Nanobody design against a DUF600 domain-containing protein from Caulobacter

A tryptophan on a strand is the most distinctive residue of the site examined here, a surface of helix, strands and loops on a DUF600 domain-containing protein from Caulobacter. All structures and effects on binding described below are computed, not measured.

The target sequence is: MADIDSPEGIYRHVGQALADSVAEPWSEIRLNIDVIDGSVGLTGDYTKTAGDVADLDVRKLDHTVSKALRNLHRLTASSAHEPWSKAVFSLKSDGAFDLKYDYAAA

The binder, a nanobody, starts as: QLQLVESGGGLVQAGGSMRLSCAASRNVSFFWMGWHRQAPGKQRELVAKILGKGINYADSVKGRFTISRDNTKNTVYLQMNSLKVEDTAVYYCAAAELGDGDPYWGQGTQVTVSS

This is the structural model for those sequences.
């Protein structure tokens, strides 16, 4: 069962969904996340093992990915600064990931 | 707790082939899995990792080694072809959940390549 109620569970859920969404050998997947009025917009791309970059078909991602990211947005809220409006989730084939937030207003 | 048990190591002549297996004690379909090796007097180094269809090999083994995975058996494999004396090492299975930097390790299996 996917745990989408904690940041660590969300990272795992999103990372696994990305890994499952690409049907050919890959070295890196990048998911661009935009949060606008509580809605989540997704785009992305991936680098094939041969080095070419292809568009990520975000329609292959289950709707639970968007819910997980809305939960992450809520859970990372802080009274010390504005909530992030954009983020990039990067997943490498060795299992390393990075999540960079952008707190600037869109 | 996750336990990893390697098998398949041993002695092989240079140019030969060997297949390593690593069985996990429970479902690991949501883990990356991989192999590292440590030669005498050297640091442990990555050999191969697999996550979904994502595969990463060390440059020294590309084209000779193949990692694969059978999620129905909770097992990862390393097929080693065209073995060289410099491939001699203890090979360790590793697995970890995404977002956590501390992998689980097997106890290791010795691979010795004789000329």
């Amino acid at each position: 069962m996917a745990d989408i109620d904690s940041p660590e569970g969300i990272y795992r859920h999103v990372g696994q969904a990305l890994a499952d969404s690409v049907a050919e050998p890959w070295s890196e997947i990048r998911l661009n996340i935009d949060v606008i009025d509580g809605s989540v917009g997704l785009t992305g791309d991936y680098t094939k093992t041969a080095g070419d970059v292809a568009d990520l078909d975000v329609r292959k991602l289950d709707h639970t990915v968007s819910k997980a990211l809305r939960n992450l947005h809520r859970l990372t809220a802080s009274s010390a600064h504005e909530p992030w409006s954009k983020a990039v989730f990067s997943l490498k084939s060795d299992g390393a990931f990075d999540l960079k937030y952008d707190y600037a207003a869109a | 707790q996750l336990q990893l048990v390697e098998s398949g190591g041993g002695l092989v002549q240079a140019g030969g082939s060997m297949r390593l297996s690593c069985a996990a004690s429970r479902n690991v379909s949501f883990f990356w899995m991989g192999w590292h090796r440590q030669a005498p007097g050297k640091q442990r180094e990555l050999v191969a990792k697999i996550l979904g269809k994502g595969i990463n090999y060390a440059d020294s083994v590309k084209g000779r080694f193949t990692i694969s995975r059978d999620n129905t058996k909770n097992t990862v494999y390393l097929q080693m072809n065209s073995l060289k004396v410099e491939d001699t090492a203890v090979y360790y299975c590793a697995a970890a959940e995404l977002g956590d930097g501390d992998p689980y390790w097997g106890q290791g299996t010795q691979v010795t390549v004789s000329s």

Numbering is sequential along each chain and follows no antibody scheme. Each step modifies the best design so far and is compared with it.

The first step changes binder Phe30 to Asn in CDR1 and Asn56 to Thr in CDR2. Neither old residue has contacts to report, since the starting design cannot be placed reliably on the target. The pair is predicted to strengthen binding greatly and is carried forward. Asn30 rests against target Gln16, while Thr56 lies against target Asp94 and hydrogen-bonds to its backbone and to Ser93. Small polar side chains plausibly suit these polar partners, but this step cannot divide the credit.

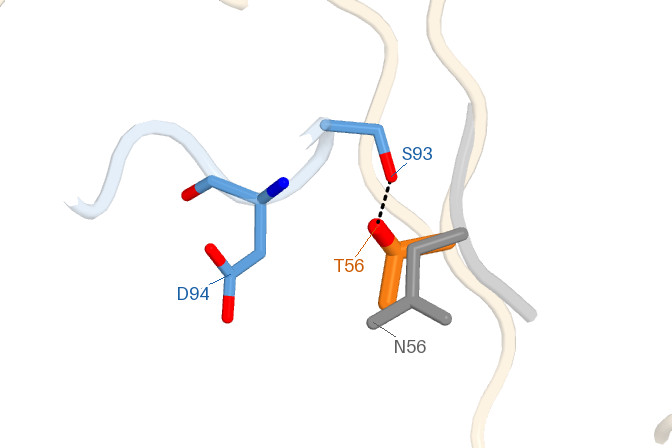
Binder Asn56 to Thr beside target Ser93 and Asp94, with the old side chain gray, the new one orange and target residues blue. Only one of the repeated predictions is pictured each time, with dashes for its possible hydrogen bonds; the text counts only contacts that most of the models share.

In CDR3, the next change is Leu98 to Ile. The leucine touches target Gly15, Gln16, Leu91 and Gly95, and its backbone hydrogen-bonds to Arg12. The variant ranks worse and is dropped. Isoleucine keeps the helix contacts but misses Leu91 and Gly95, and binder Lys49 and Thr56 lose their hydrogen bonds to target Asp94. Leucine's shape seems better able to span the site.

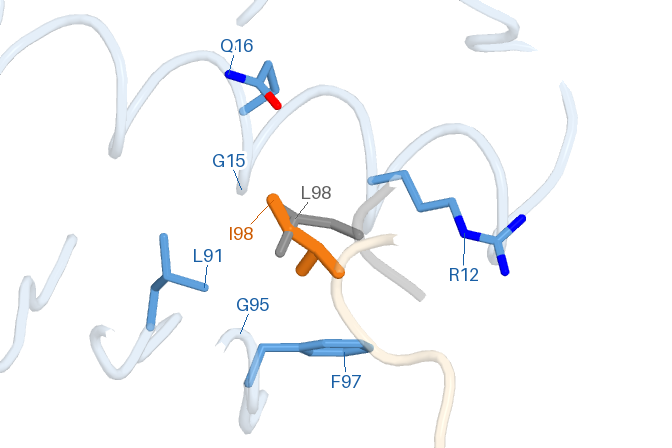
Binder Leu98 to Ile among target Arg12, Gly15, Gln16, Leu91 and Gly95.

Binder Lys53 to Asp alters a CDR2 residue that lies along target Ala23 and Glu24 and shares a backbone hydrogen bond with Trp26. Predicted binding weakens sharply, so lysine stays. The variant has no dependable placement, possibly because its carboxylate would be repelled by Glu24.

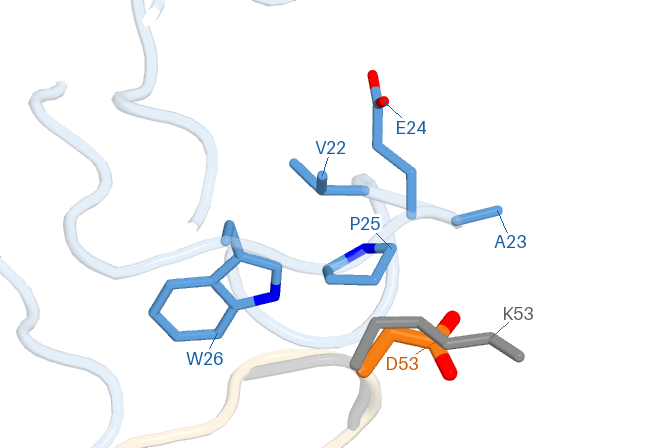
Binder Lys53 to Asp beside target residues Val22 through Trp26.

Changing binder Lys53 to Gly removes the side chain beside target Ala23 and Glu24. This also ranks far worse, and no clear complex forms in the model. Glycine is uncharged, so repulsion cannot be the only concern here; lost packing or a looser loop may also matter.

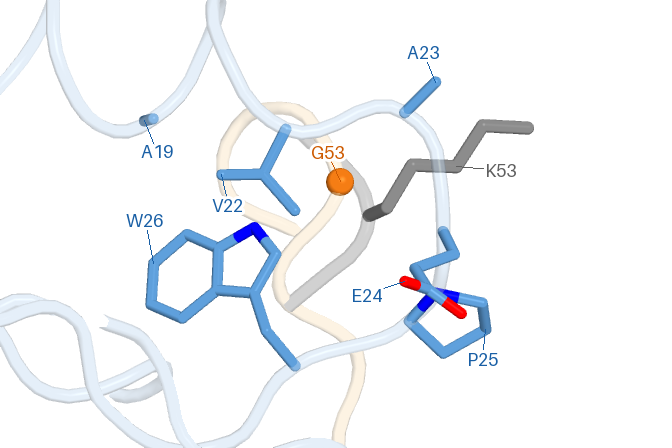
Binder Lys53 to Gly near target Ala19, Ala23, Glu24 and Trp26.

The neighbouring change, binder Gly54 to Ala, adds a methyl group to a residue that only grazes target Trp26 and Ser93. It is predicted to weaken binding greatly, and glycine is retained. The nanobody's position becomes uncertain, suggesting that the loop lacks room for a side chain or needs a backbone conformation that favors glycine.

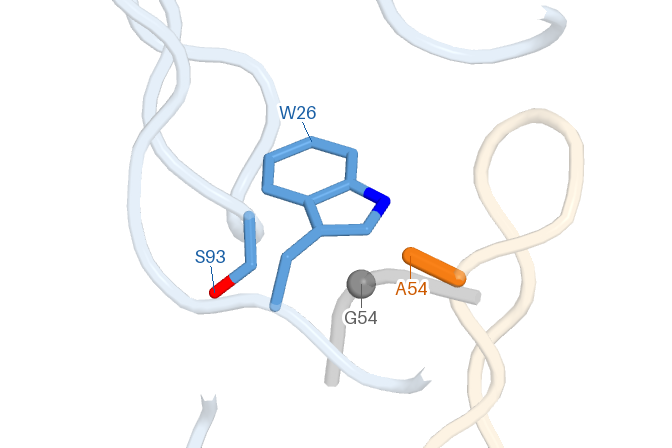
Binder Gly54 to Ala beside target Trp26 and Ser93.

The next step combines binder Ser29 to Leu with Lys53 to Asn. The serine brushes target Gln16, and the lysine contacts Ala23, Glu24 and the Trp26 backbone. The combination ranks worse, and neither change is kept. Leu29 still only brushes Gln16. Asn53 keeps the Ala23 and Trp26 contacts and adds hydrogen bonds to the backbones of target Val22 and Ala23, but no longer packs against Glu24. Either change could be responsible.

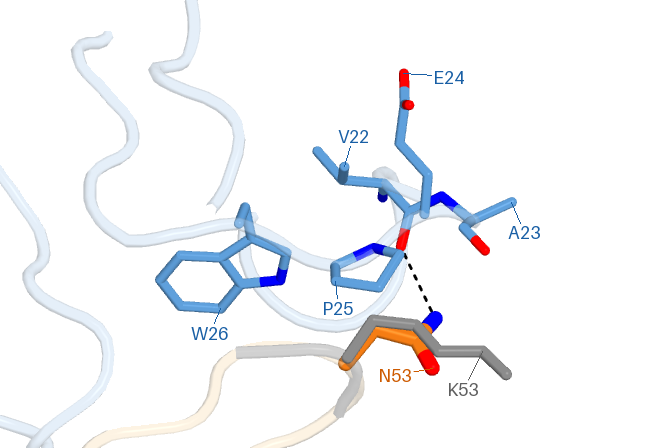
Binder Lys53 to Asn beside target residues Val22 through Trp26.

Binder Leu51 to Ile and Thr56 to Ser are then made together in CDR2. The leucine sits on a hydrophobic patch of target Ala19, Trp26 and Leu91, and the threonine hydrogen-bonds to Ser93 and Asp94. Binding is predicted to be much weaker, so both changes are discarded. No reliable arrangement remains to inspect. Altered branching at 51 or the missing methyl at 56 could each disturb the fit.

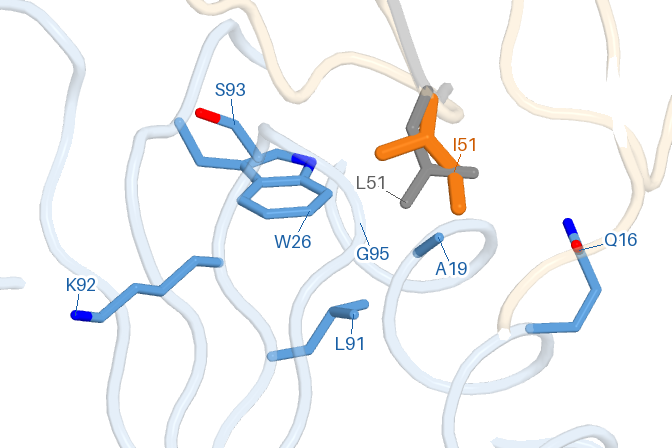
Binder Leu51 to Ile among target Ala19, Trp26, Leu91 and their neighbours.

Binder Leu51 to His, made alone, again replaces the side chain on target Ala19, Trp26 and Leu91. The design ranks far worse and has no well-defined place on the target. A flat, polar ring is probably a poor substitute for leucine on this nonpolar surface.

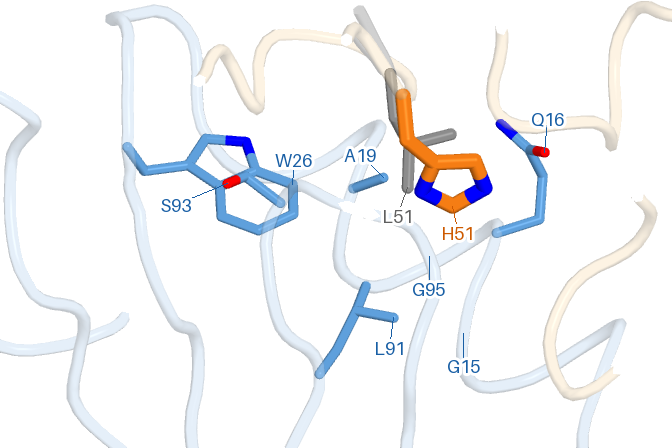
Binder Leu51 to His among target Gln16, Ala19, Trp26 and Leu91.

With binder Gly54 to Val, a branched side chain enters where glycine skims target Trp26 and Ser93. A large loss of predicted binding follows, and the complex is no longer modelled with confidence. Valine would be expected to aggravate any crowding or backbone strain caused by alanine.

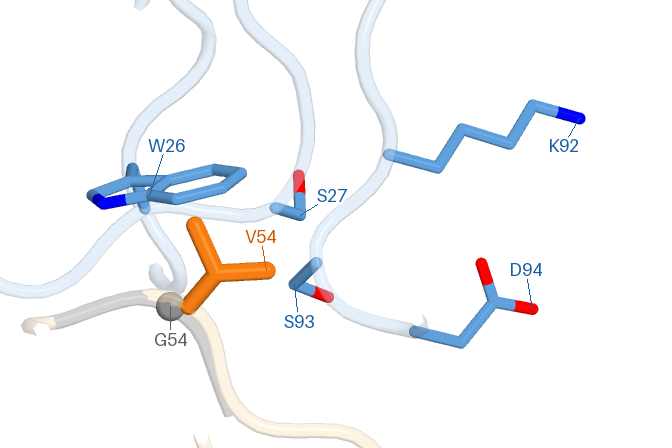
Binder Gly54 to Val, laid onto the earlier design's pose, near target Trp26, Ser27, Ser93 and Asp94.

Binder Gly54 to His puts a polar ring at the same point of light contact with target Trp26 and Ser93. It too ranks far worse, without a settled binding position. The difficulty therefore seems to lie in having a side chain at all, whatever its polarity.

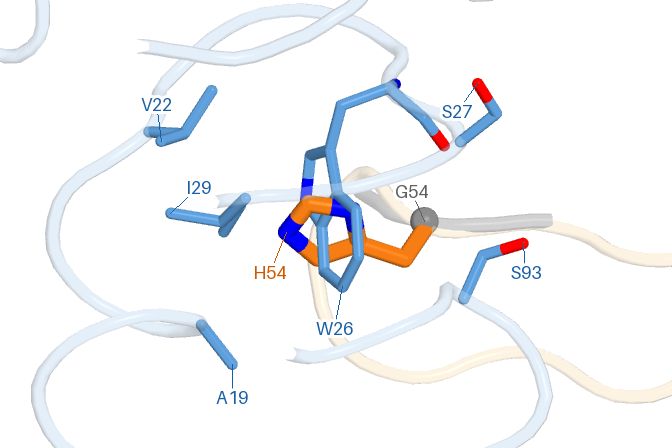
Binder Gly54 to His, laid onto the earlier design's pose, near target Val22, Trp26 and Ser93.

In CDR3, Glu97 to Gln neutralizes a residue that lies against target Arg12 and forms a salt bridge with it. The change is predicted to strengthen binding and joins the best design so far. Gln97 still rests on Arg12, and binder Asp100 now supplies the salt bridge. Removing one of two nearby negative charges may let the other pair more favorably with the arginine.

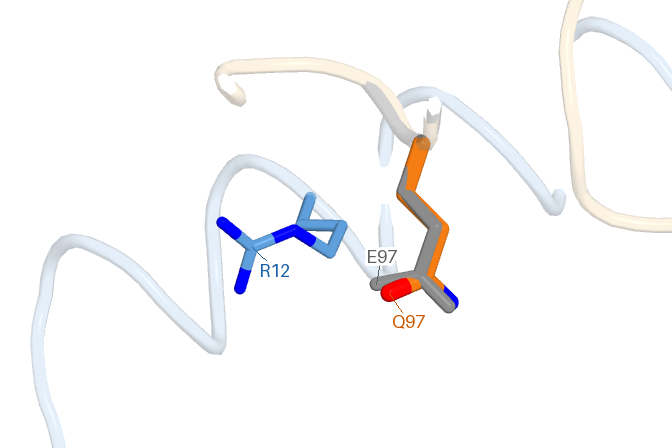
Binder Glu97 to Gln beside target Arg12.

The following step pairs binder Gly54 to Met with Gln97 to Trp. The glycine lightly touches target Trp26 and Ser93, and the glutamine contacts Arg12. The result ranks far worse and is set aside. No trustworthy contacts can be read from it. The earlier changes at 54 make methionine a likely cause, leaving the effect of tryptophan unknown.

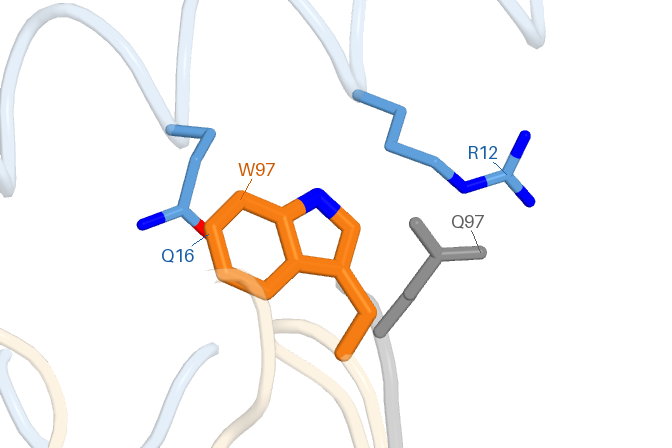
Binder Gln97 to Trp, laid onto the earlier design's pose, near target Arg12 and Gln16.

Binder Lys53 to Phe brings an aromatic ring to the position contacting target Ala23, Glu24 and the Trp26 backbone. Predicted binding weakens, and lysine remains. Phenylalanine makes the same contacts, so these do not explain the result, although losing a positive charge near Glu24 may contribute.

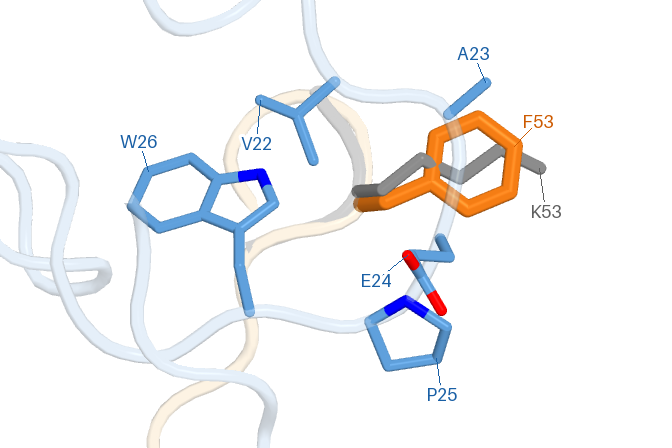
Binder Lys53 to Phe beside target residues Val22 through Trp26.

Binder Leu51 to Ala shortens the side chain that meets target Ala19, Trp26 and Leu91. This variant ranks far worse and cannot be positioned reliably. A methyl group presumably covers too little of the patch, so size appears to matter as well as nonpolar character.

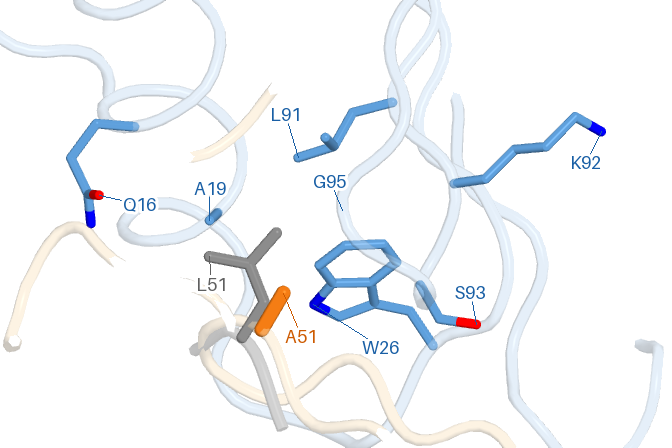
Binder Leu51 to Ala among target Ala19, Trp26, Leu91 and their neighbours.

In CDR1, Asn30 to Tyr enlarges the residue resting on target Gln16. The change is predicted to weaken binding greatly and is not kept. Tyrosine still touches Gln16, but binder Leu98 loses its own contact there, and binder Asp100 comes close to the similarly charged target Glu8. The bulky ring may shift how CDR3 meets the target.

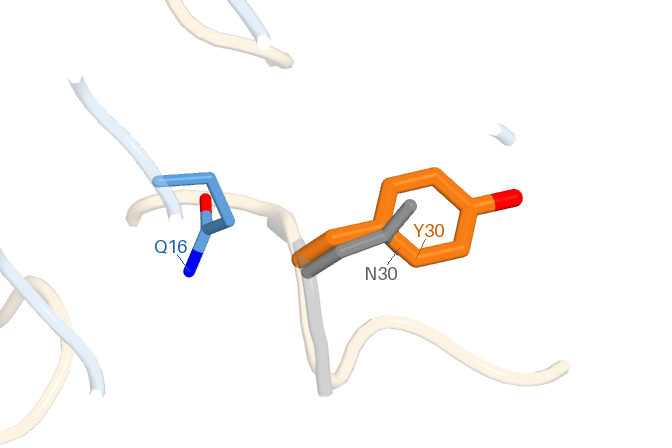
Binder Asn30 to Tyr beside target Gln16.

Ile55 to Gln alters a CDR2 residue whose backbone hydrogen-bonds to target Ser93. The variant ranks better and becomes the best design so far. Gln55 keeps that bond and gains a backbone-to-backbone hydrogen bond with target Trp26, while binder Lys53 loses its equivalent. Because these bonds use the binder's main chain, glutamine may help indirectly, by changing how the loop sits.

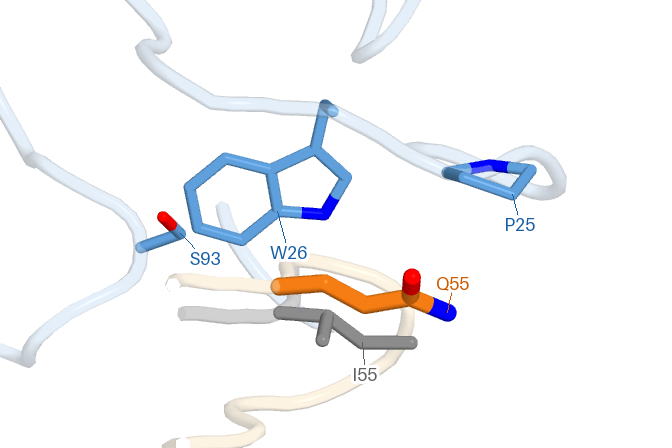
Binder Ile55 to Gln near target Pro25, Trp26 and Ser93.

Binder Lys53 to Asn is now made alone, in a design where lysine just lies against target Ala23 and Glu24. Predicted binding is essentially unchanged, and lysine is retained. Asparagine touches Ala23, hydrogen-bonds to the backbones of Val22 and Ala23, and restores the backbone bond with Trp26, perhaps offsetting the lost Glu24 contact. This hints that Ser29 to Leu caused the earlier pair's decline, though the surrounding design has since changed.

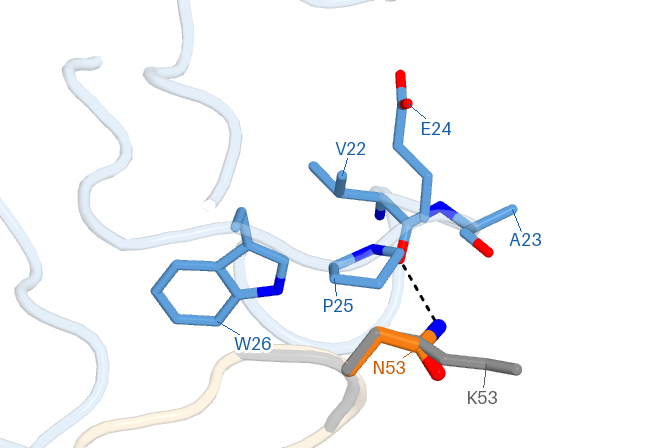
Binder Lys53 to Asn alongside target Val22, Ala23, Glu24 and Trp26.

Binder Leu98 to His replaces a side chain that now touches target Arg12, Gly15, Gln16, Leu91 and Gly95, at a position whose backbone also hydrogen-bonds to Arg12. The change is predicted to weaken binding greatly, and leucine is kept. The nanobody can no longer be located with any certainty. A rigid, polar ring probably fits poorly where leucine reaches from the target's helix to Leu91.

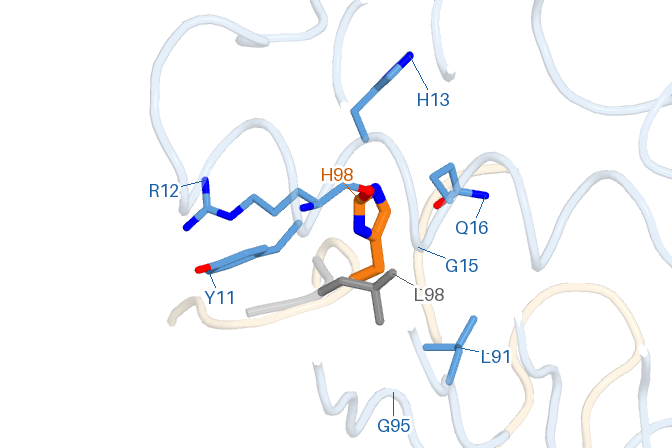
Binder Leu98 to His among target Arg12, Gly15, Gln16, Leu91 and Gly95.

Binder Asn30 to Phe restores the starting residue where asparagine meets target Gln16. The reversal ranks worse, so asparagine stays. Phenylalanine also lies against Gln16, and the contacts alone do not explain the difference. Made in isolation, this change suggests that Asn30 contributed to the gain of the first step.

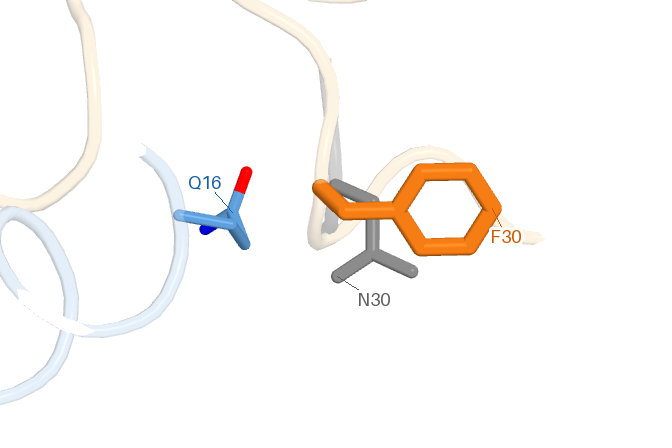
Binder Asn30 to Phe beside target Gln16.

The best design overall carries Phe30 to Asn, Ile55 to Gln, Asn56 to Thr and Glu97 to Gln. It ranks far better than the starting nanobody, and its interface is predicted with confidence.

Its sequence is: QLQLVESGGGLVQAGGSMRLSCAASRNVSNFWMGWHRQAPGKQRELVAKILGKGQTYADSVKGRFTISRDNTKNTVYLQMNSLKVEDTAVYYCAAAQLGDGDPYWGQGTQVTVSS

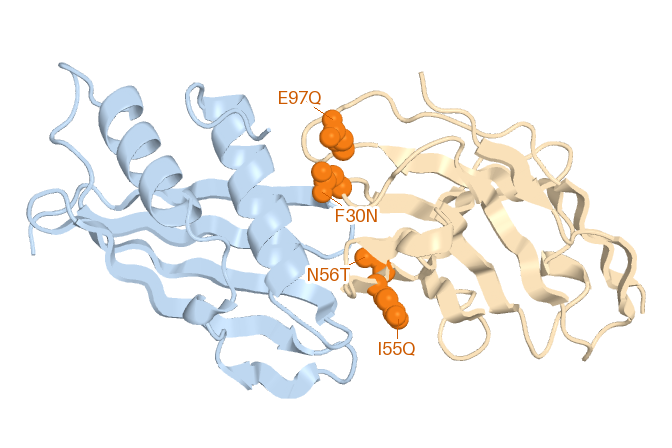
The whole final complex, with the target pale blue, the binder pale orange and the side chains that differ from the start as orange spheres.

Against this target, the predictions favor an interface built around two binder leucines. Leu51 covers target Ala19, Trp26 and Leu91, while Leu98 spans from the target's helix to Leu91 and Gly95. Polar binder residues surround them. Lys49 and Thr56 hydrogen-bond to the target loop carrying Ser93 and Asp94, the backbone of Gln55 engages target Trp26 and Ser93, and the compact Asn30 rests on target Gln16. At target Arg12, the preferred arrangement is a neutral glutamine at binder position 97, with Asp100 providing the salt bridge. Binder position 53 does about equally well with lysine or asparagine, and position 54 favors glycine over everything tried.

The same predictions argue against reshaping or shortening the leucine side chains, or exchanging them for a polar ring. They also disfavor aromatic rings at binder position 30, aspartate, glycine or, less severely, phenylalanine at 53, and even a methyl group at 54, despite how little that position touches the target.